The binder covered a largely nonpolar surface on a DUF3846 domain-containing protein from an unclassified Pseudonocardia, formed by two helical stretches and the loops beside them.

The target sequence: MNETATIKVMTIAPNGDLSDVELPSGNVLQGLYSAIGCHCVDLLRLTDTLDMWVDDDGLMNGSAVNMPATAVAHAFGWTHQIYAGTVVLAEHSANGDTVSLRPELRAAVRGILGA

The starting binder, a minibinder of 94 residues: RPLTDEERILLAVELFRAARKAQAEDEVDPEARERRDALVEKVQEALRNIVTEEQLDEIGDDGSGVPAIPVSDEAYEDFMEAFREYIAEAFFNN

This is the structural model for those sequences.
């Protein structure tokens, strides 16, 4: 029951820690707020399905620079700024719903970062 | 805010080293390996427009030793374009 009610996403912390995290599927936005530690998020669409969620105010609120997350964003073409704070990697469905990050994409992100 | 020159150098070097590590560890058919090796060579060539081989050797895994040199937008963008081609082949090719 509880497993069908969650999605699995990956966090990247500013110190480089990568964690697999479950968010409630019925309230993904609140899950993102909790995982990132913010109240307003922004979305970077890295591919047709892969998303990076970031603290919309992270550069102005004293959050630590997140060089690993910045590296991922730059590797997918978002090269004009640094990003700060913990970020969340997830996917979206054709309908725009946020869904679990596939295991092969988790492995790809680890490979990109040499983790 | 925009990246500093030192941040651009560090990111490029770390991504290149991760690509070399992945190529050493991956098991793929010979044709796929040839394509990936060619793309890593293009990444390395783009990196040479950012740092010399001597400068690269001085940069530690902990980010120490990054030289204080300018990095043009063009050199940085060319590196990231080459790197994107590599990851598309290595991690997103079905």
């Amino acid at each position: 029951m509880n497993e069908t009610a969650t999605i699995k996403v990956m966090t990247i912390a500013p110190n480089g820690d990568l964690s697999d995290v479950e968010l409630p599927s019925g309230n993904v936005l609140q899950g993102l707020y909790s995982a990132i530690g913010c109240h307003c998020v922004d979305l970077l669409r890295l591919t047709d399905t892969l998303d990076m969620w970031v603290d919309d105010d992270g550069l102005m609120n004293g959050s630590a620079v997140n060089m690993p997350a910045t590296a991922v964003a730059h590797a997918f073409g978002w090269t004009h700024q640094i990003y700060a704070g913990t970020v969340v990697l997830a996917e979206h469905s054709a309908n725009g719903d946020t869904v679990s990050l596939r295991p092969e994409l988790r492995a790809a992100v680890r490979g990109i970062l040499g983790a | 805010r925009p990246l500093t020159d030192e941040e651009r150098i560090l990111l490029a070097v770390e991504l290149f080293r991760a690509a070399r590590k992945a190529q050493a560890e991956d098991e793929v058919d010979p044709e796929a390996r040839e394509r990936r090796d060619a793309l890593v060579e293009k990444v390395q060539e783009a990196l040479r427009n950012i740092v010399t081989e001597e400068q690269l050797d001085e940069i530690g895994d902990d980010g120490s030793g990054v030289p204080a040199i300018p990095v043009s937008d063009e050199a940085y963008e060319d590196f990231m374009e080459a790197f994107r081609e590599y990851i598309a082949e290595a991690f997103f090719n079905n």

The binder's first and fourth helices lay against the target's helical residues from Met67 to Phe76 and from Leu105 to Leu113, while its N-terminal loop reached the target's Ile82. All structures and outcomes here were computed, so statements about binding are predictions with no measurement behind them. Each mutant was compared with the best design so far, called the parent, and every change was made in the binder.

The first mutant combined E77Y and F91A, both in the fourth helix, and the modelled interaction got weaker. Glu77 had hydrogen-bonded to the target's Thr79, whereas tyrosine only rested against it. Phe91 had covered the target's Ala108, Gly111 and Ile112, but alanine reached only Ala108. Either loss could have mattered, and the parent was kept.

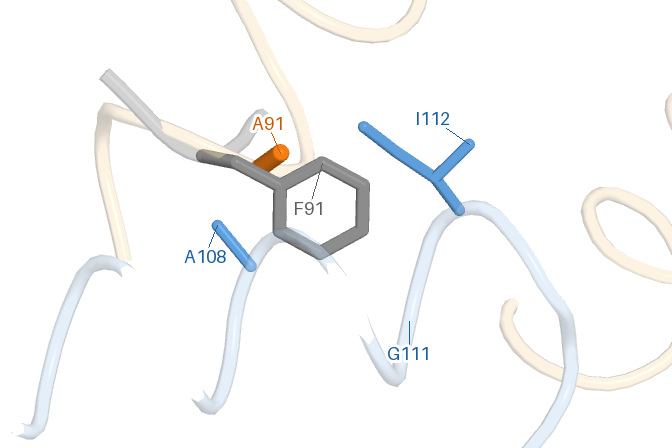
F91A beside the target's Ala108, Gly111 and Ile112, with the old side chain gray, the new one orange and target residues blue. Each close-up shows one of several predicted models, with close polar atoms joined by dashes; the text follows the consensus of the predictions, so the two can differ.

With A32V and F91Y, the modelled interaction grew stronger. Position 32, in the second helix, had no lasting contact with the target as alanine or valine. Tyr91 covered the same patch as phenylalanine, where the target's small alanine and glycine plausibly left room for a flat ring. The contacts did not explain the gain, and neither change could be credited alone. This mutant became the parent.

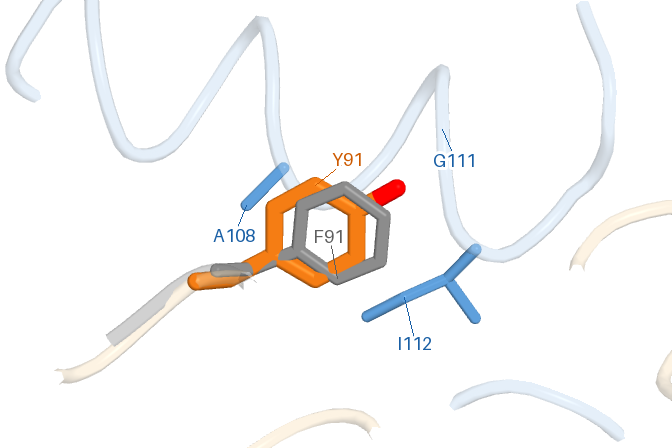
F91Y with the target's Ala108, Gly111 and Ile112.

Y91T made the modelled interaction much weaker. The short, branched threonine touched the target's Ala108 but no longer Gly111 or Ile112, and the binder's Glu7 also lost contact with the target's Ile82. Threonine has a hydroxyl, as tyrosine does, so the likelier deficit was the broad ring.

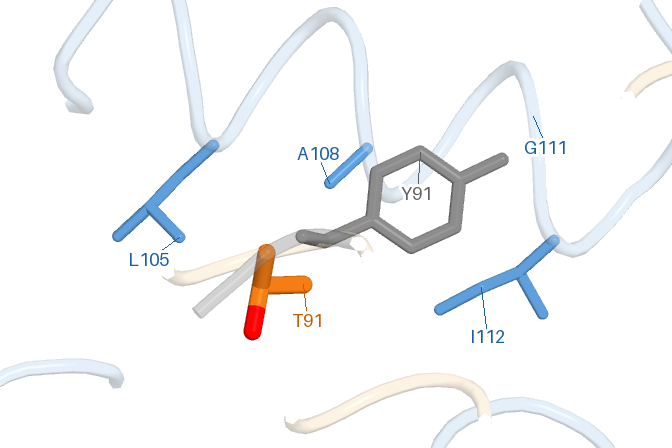
Y91T with the target's Leu105, Ala108, Gly111 and Ile112.

Changing the N-terminal loop with R1V and L3V weakened the modelled interaction. Arg1 had lain against the target's Ile82 and shared a backbone-to-backbone hydrogen bond with it; valine gave up both and touched Leu59 instead. Val3 kept leucine's contacts with the target's His74, Gln81 and Ile82 and added His80. Farther away, the binder's Ile87 lost the target's Ala75. Neither change was retained.

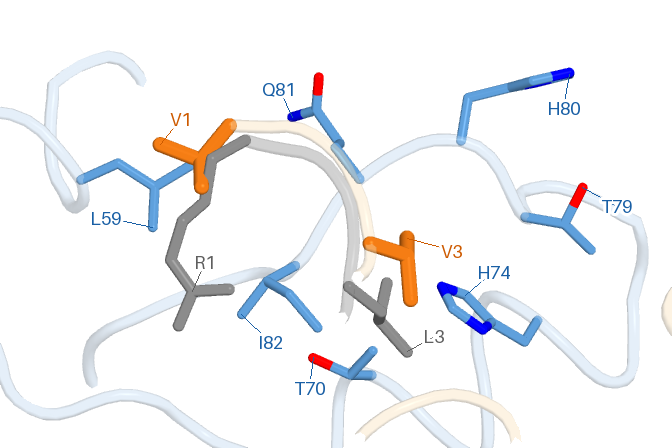
R1V and L3V near the target's Leu59, His74, His80, Gln81 and Ile82.

The next mutant, Y91D, had a far weaker modelled interaction. Aspartate made no steady contact where tyrosine had covered the target's Ala108, Gly111 and Ile112, although the neighbouring Phe92 picked up Ala108. A short, charged side chain prefers water and presumably had little to offer this nonpolar patch.

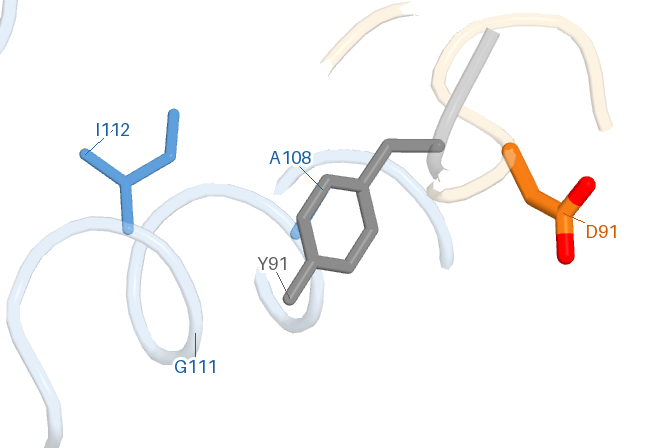
Y91D with the target's Ala108, Gly111 and Ile112.

E14M, in the first helix, strengthened the modelled interaction. Glutamate had made no persistent contact, and methionine only grazed the target's Met67 and Ala71. Elsewhere, the binder's Leu10 gained contact with Met67, and its Lys21 settled against the target's Gly114. Replacing a charge with a flexible, nonpolar chain at the edge of the interface may have let the helix seat better. The change was carried forward into a new parent.

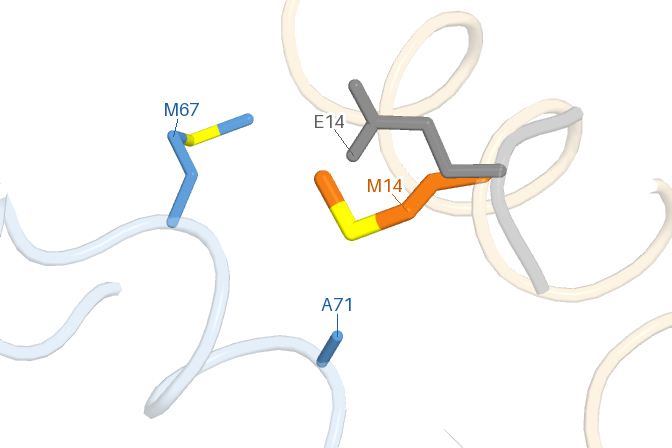
E14M with the target's Met67 and Ala71.

When R1V was made alone, the modelled interaction became weaker. Valine merely brushed the target's Leu59, His80, Gln81 and Ile82, the backbone hydrogen bond to Ile82 disappeared, and the binder's Glu7 lost that residue too. Valine has the same backbone groups as arginine, so the arginine side chain probably helped position the terminus for bonding.

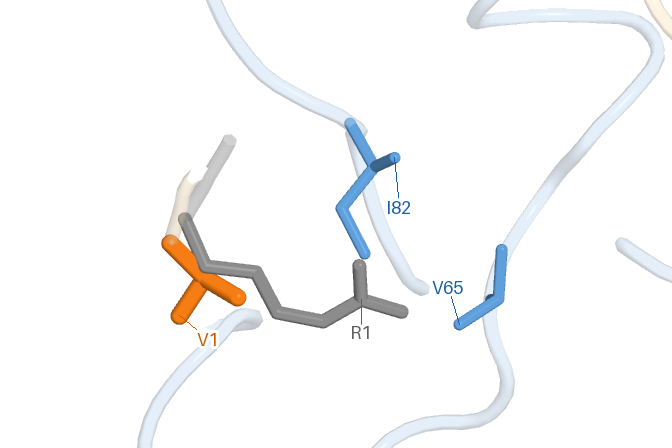
R1V with the target's Val65 and Ile82.

L11Q weakened the modelled interaction sharply. Leu11, in the first helix, had sat against the target's Met67, Thr70 and Ala71. The mutant could not be placed reliably on the target, so its contacts were unknown. Glutamine is of similar size, which suggested that the trouble lay in putting a polar amide on a mostly nonpolar surface.

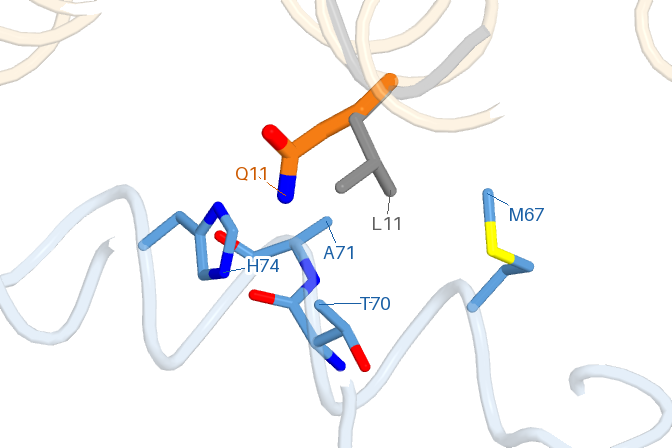
L11Q, laid onto the parent's pose, with the target's Met67, Thr70, Ala71 and His74.

After I87L, in the fourth helix, the modelled interaction was essentially unchanged. Leucine met the target's Ala75, Phe76 and Ile112, just as isoleucine had. The site apparently accepted either branching pattern at this size and hydrophobicity. The parent kept Ile87.

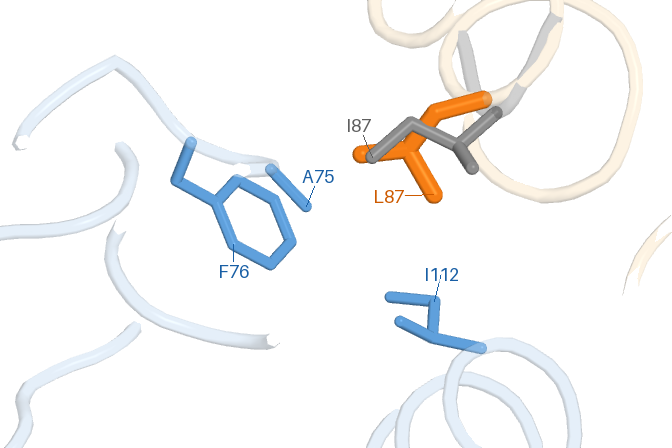
I87L with the target's Ala75, Phe76 and Ile112.

Together, L15W and M80R left the modelled interaction much weaker. Leu15 had touched the target's Ala71; tryptophan also reached His74 and Ala75 and hydrogen-bonded to the Ala71 backbone. Arg80 kept methionine's contacts with the target's His74 and Thr79 and added a bond to the His74 backbone. However, the binder's Glu7 lost Ile82, its Ala18 lost Leu113, and its Glu77 lost the bond to Thr79. One or both larger side chains may have displaced the binder, so that local gains came at a cost elsewhere.

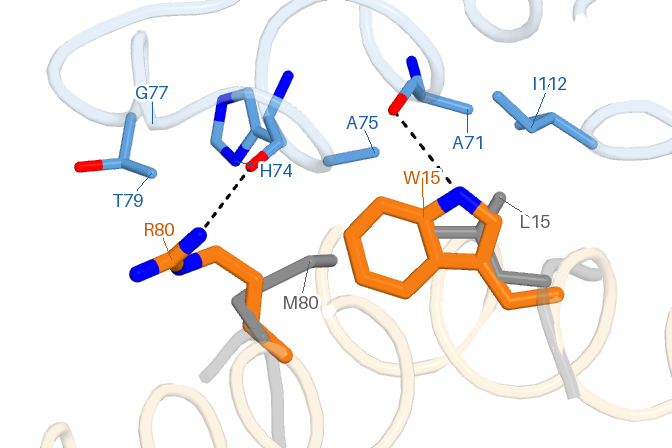
L15W and M80R near the target's Ala71, His74, Ala75 and Thr79.

A large drop in the strength of the modelled interaction followed R1Q and R84E. Gln1 made only glancing contacts and lacked the backbone bond to the target's Ile82. Arg84, in the fourth helix, had bonded to the target's His74 backbone while lying along Ala75, Phe76 and Gly77; glutamate retained only Phe76. Arginine can donate a hydrogen bond to a backbone carbonyl and glutamate cannot, though the blame could not be divided between the changes.

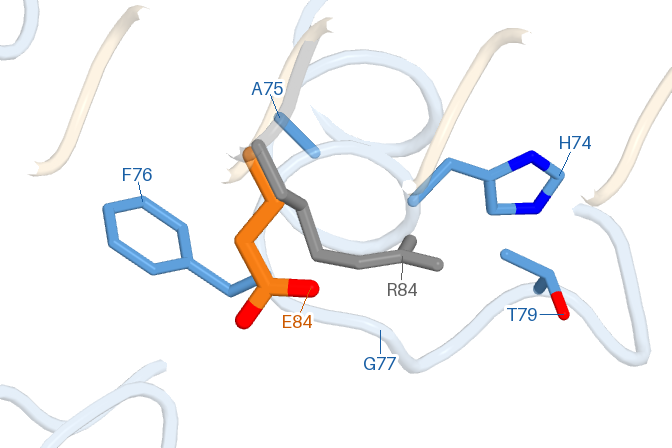
R84E with the target's His74, Ala75, Phe76 and Gly77.

With I87W, the modelled interaction became far weaker. Tryptophan kept isoleucine's contacts with the target's Ala75, Phe76 and Ile112 and added Ala108, including a bond to its backbone. Some other contacts formed, but the binder's Lys21, Met80 and Arg84 stopped resting against Gly114, Thr79 and Phe76, respectively. Since leucine had been tolerated, the indole was probably too bulky for the site.

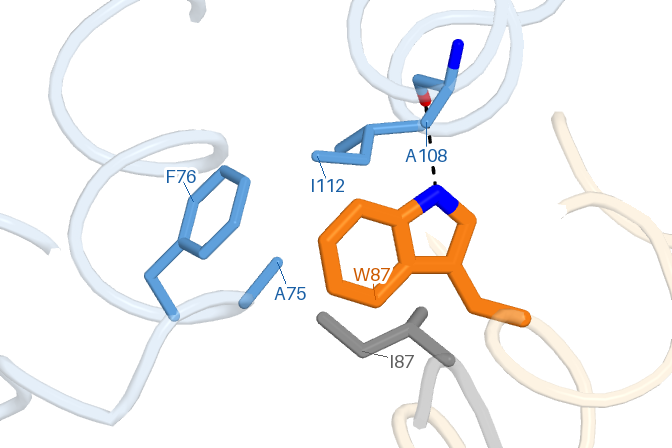
I87W with the target's Ala75, Phe76, Ala108 and Ile112.

The pair M14A and A18L greatly weakened the modelled interaction. In the parent, Met14 had lightly touched the target's Met67 and Ala71, and Ala18 had fitted against Leu113. No dependable binding arrangement emerged for the mutant. Leucine may have crowded a close approach of the first helix, or alanine may have removed support from Met14; the two effects were not separated.

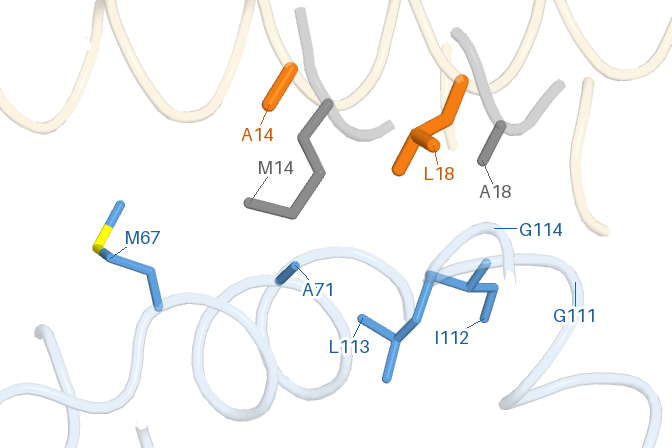
M14A and A18L near the target's Met67, Ala71, Ile112 and Leu113.

E7Q made no appreciable difference to the modelled interaction. Glu7, in the first helix, had touched the target's Met67 and Ile82, and glutamine kept Met67 alone. Neither the negative charge nor the contact with Ile82 seemed essential here. The parent stayed as it was.

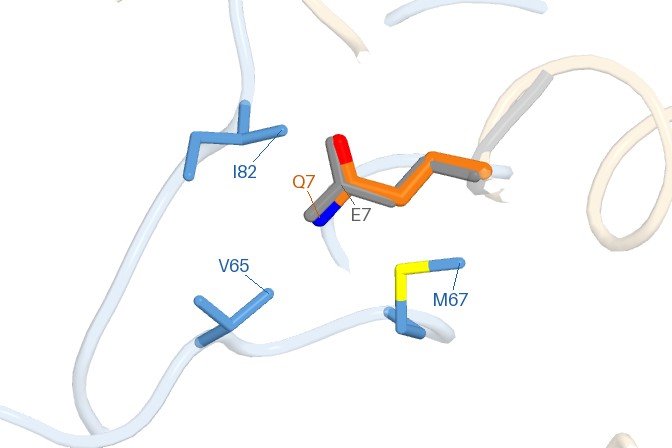
E7Q with the target's Val65, Met67 and Ile82.

In the mutant carrying R84V and F92S, the modelled interaction was much weaker. Val84 touched only the target's Ala75 and could not reproduce arginine's bond to the His74 backbone. Phe92 had lain against the target's Phe76 and Leu105, whereas serine had no steady partner. The binder's Glu77 also lost Thr79, and its Ile87 lost Ala75. Shortening both side chains seemed to loosen the fourth helix, in shares that remained unknown.

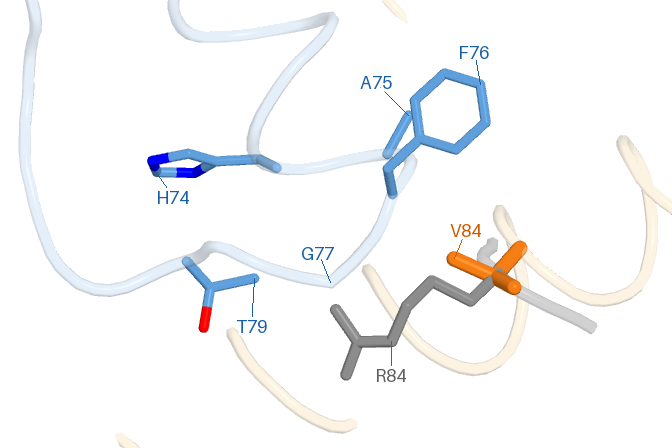
R84V with the target's His74, Ala75, Phe76 and Gly77.

The modelled interaction held about level with Y76F, in the fourth helix. Phenylalanine stayed against the target's His74 but lacked tyrosine's hydrogen bond to it. Other contacts shifted both ways: the binder's Leu11 gained His74, for example, while its Glu77 lost the bond to Thr79. The hydroxyl appeared dispensable, but the change was not adopted.

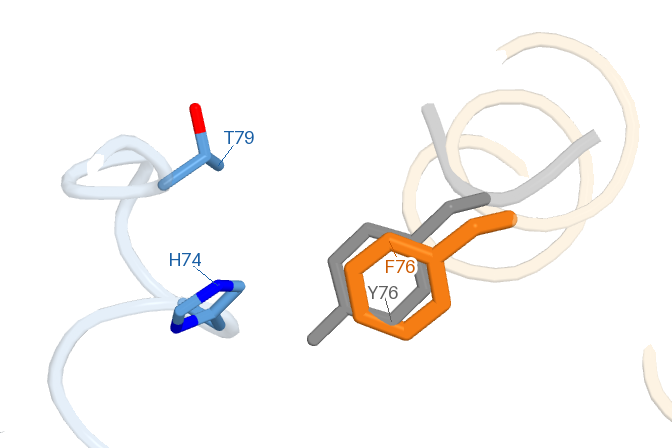
Y76F with the target's His74 and Thr79.

L15S produced a far weaker modelled interaction. Leu15 had rested on the target's Ala71, and with serine the binder's placement became too uncertain to assign contacts. A small polar residue probably left this nonpolar spot poorly covered. Tryptophan had fared badly too, albeit alongside another change, consistent with a preference for a medium-sized hydrophobic side chain.

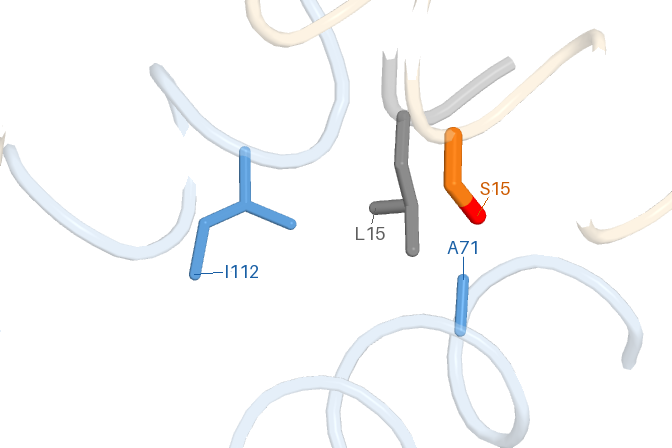
L15S with the target's Ala71 and Ile112.

Combining R1K and K21G weakened the modelled interaction substantially. Lys1 kept a positive charge and contact with the target's Ile82, but not the backbone bond. Lys21, in the first helix, had touched the target's Gly114 and bonded to its backbone; glycine did neither, and it also tends to destabilize helices. The binder's Arg84 lost the target's Gly77 as well. Either change could have contributed, and both were discarded.

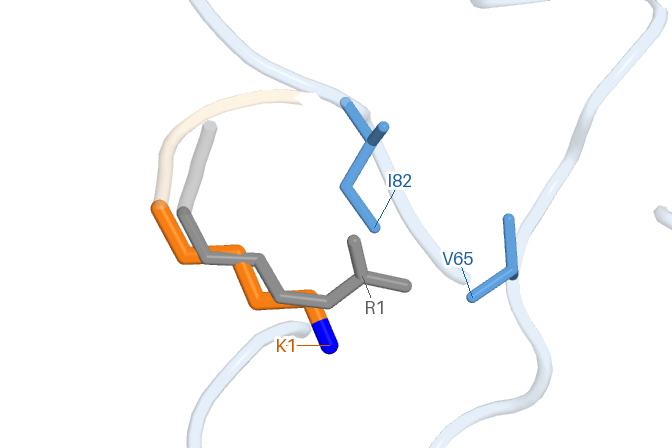
R1K with the target's Val65 and Ile82.

The best design overall carried E14M, A32V and F91Y. Its modelled interaction was far stronger than that of the starting binder, and its interface was predicted with confidence.

Its sequence: RPLTDEERILLAVMLFRAARKAQAEDEVDPEVRERRDALVEKVQEALRNIVTEEQLDEIGDDGSGVPAIPVSDEAYEDFMEAFREYIAEAYFNN

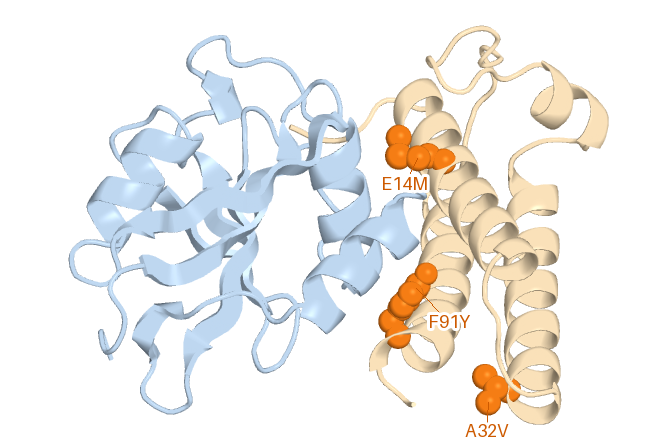
The whole final complex, with the target pale blue, the binder pale orange and side chains that differ from the start as orange spheres.

Taken together, the predictions favored closely fitted nonpolar side chains over the target's helices. On the binder's first helix, that meant leucine at 11 and 15 against the target's Met67, Thr70 and Ala71, with methionine preferred to glutamate at 14. On the fourth, it meant isoleucine or leucine at 87 against the target's Ala75, Phe76 and Ile112, and an aromatic ring at 91 over Ala108, Gly111 and Ile112.

Around this core, the predictions favored arginine at binder position 1, where the backbone bonded to the target's Ile82. They also supported keeping Ala18, Lys21, Arg84 and Phe92, although those were only changed in pairs. The charge at 7 and the hydroxyl at 76 mattered little. What the predictions disfavored was a polar residue at 11 or 15, a short one at 91, and excess bulk at 87, even when that bulk brought a new hydrogen bond.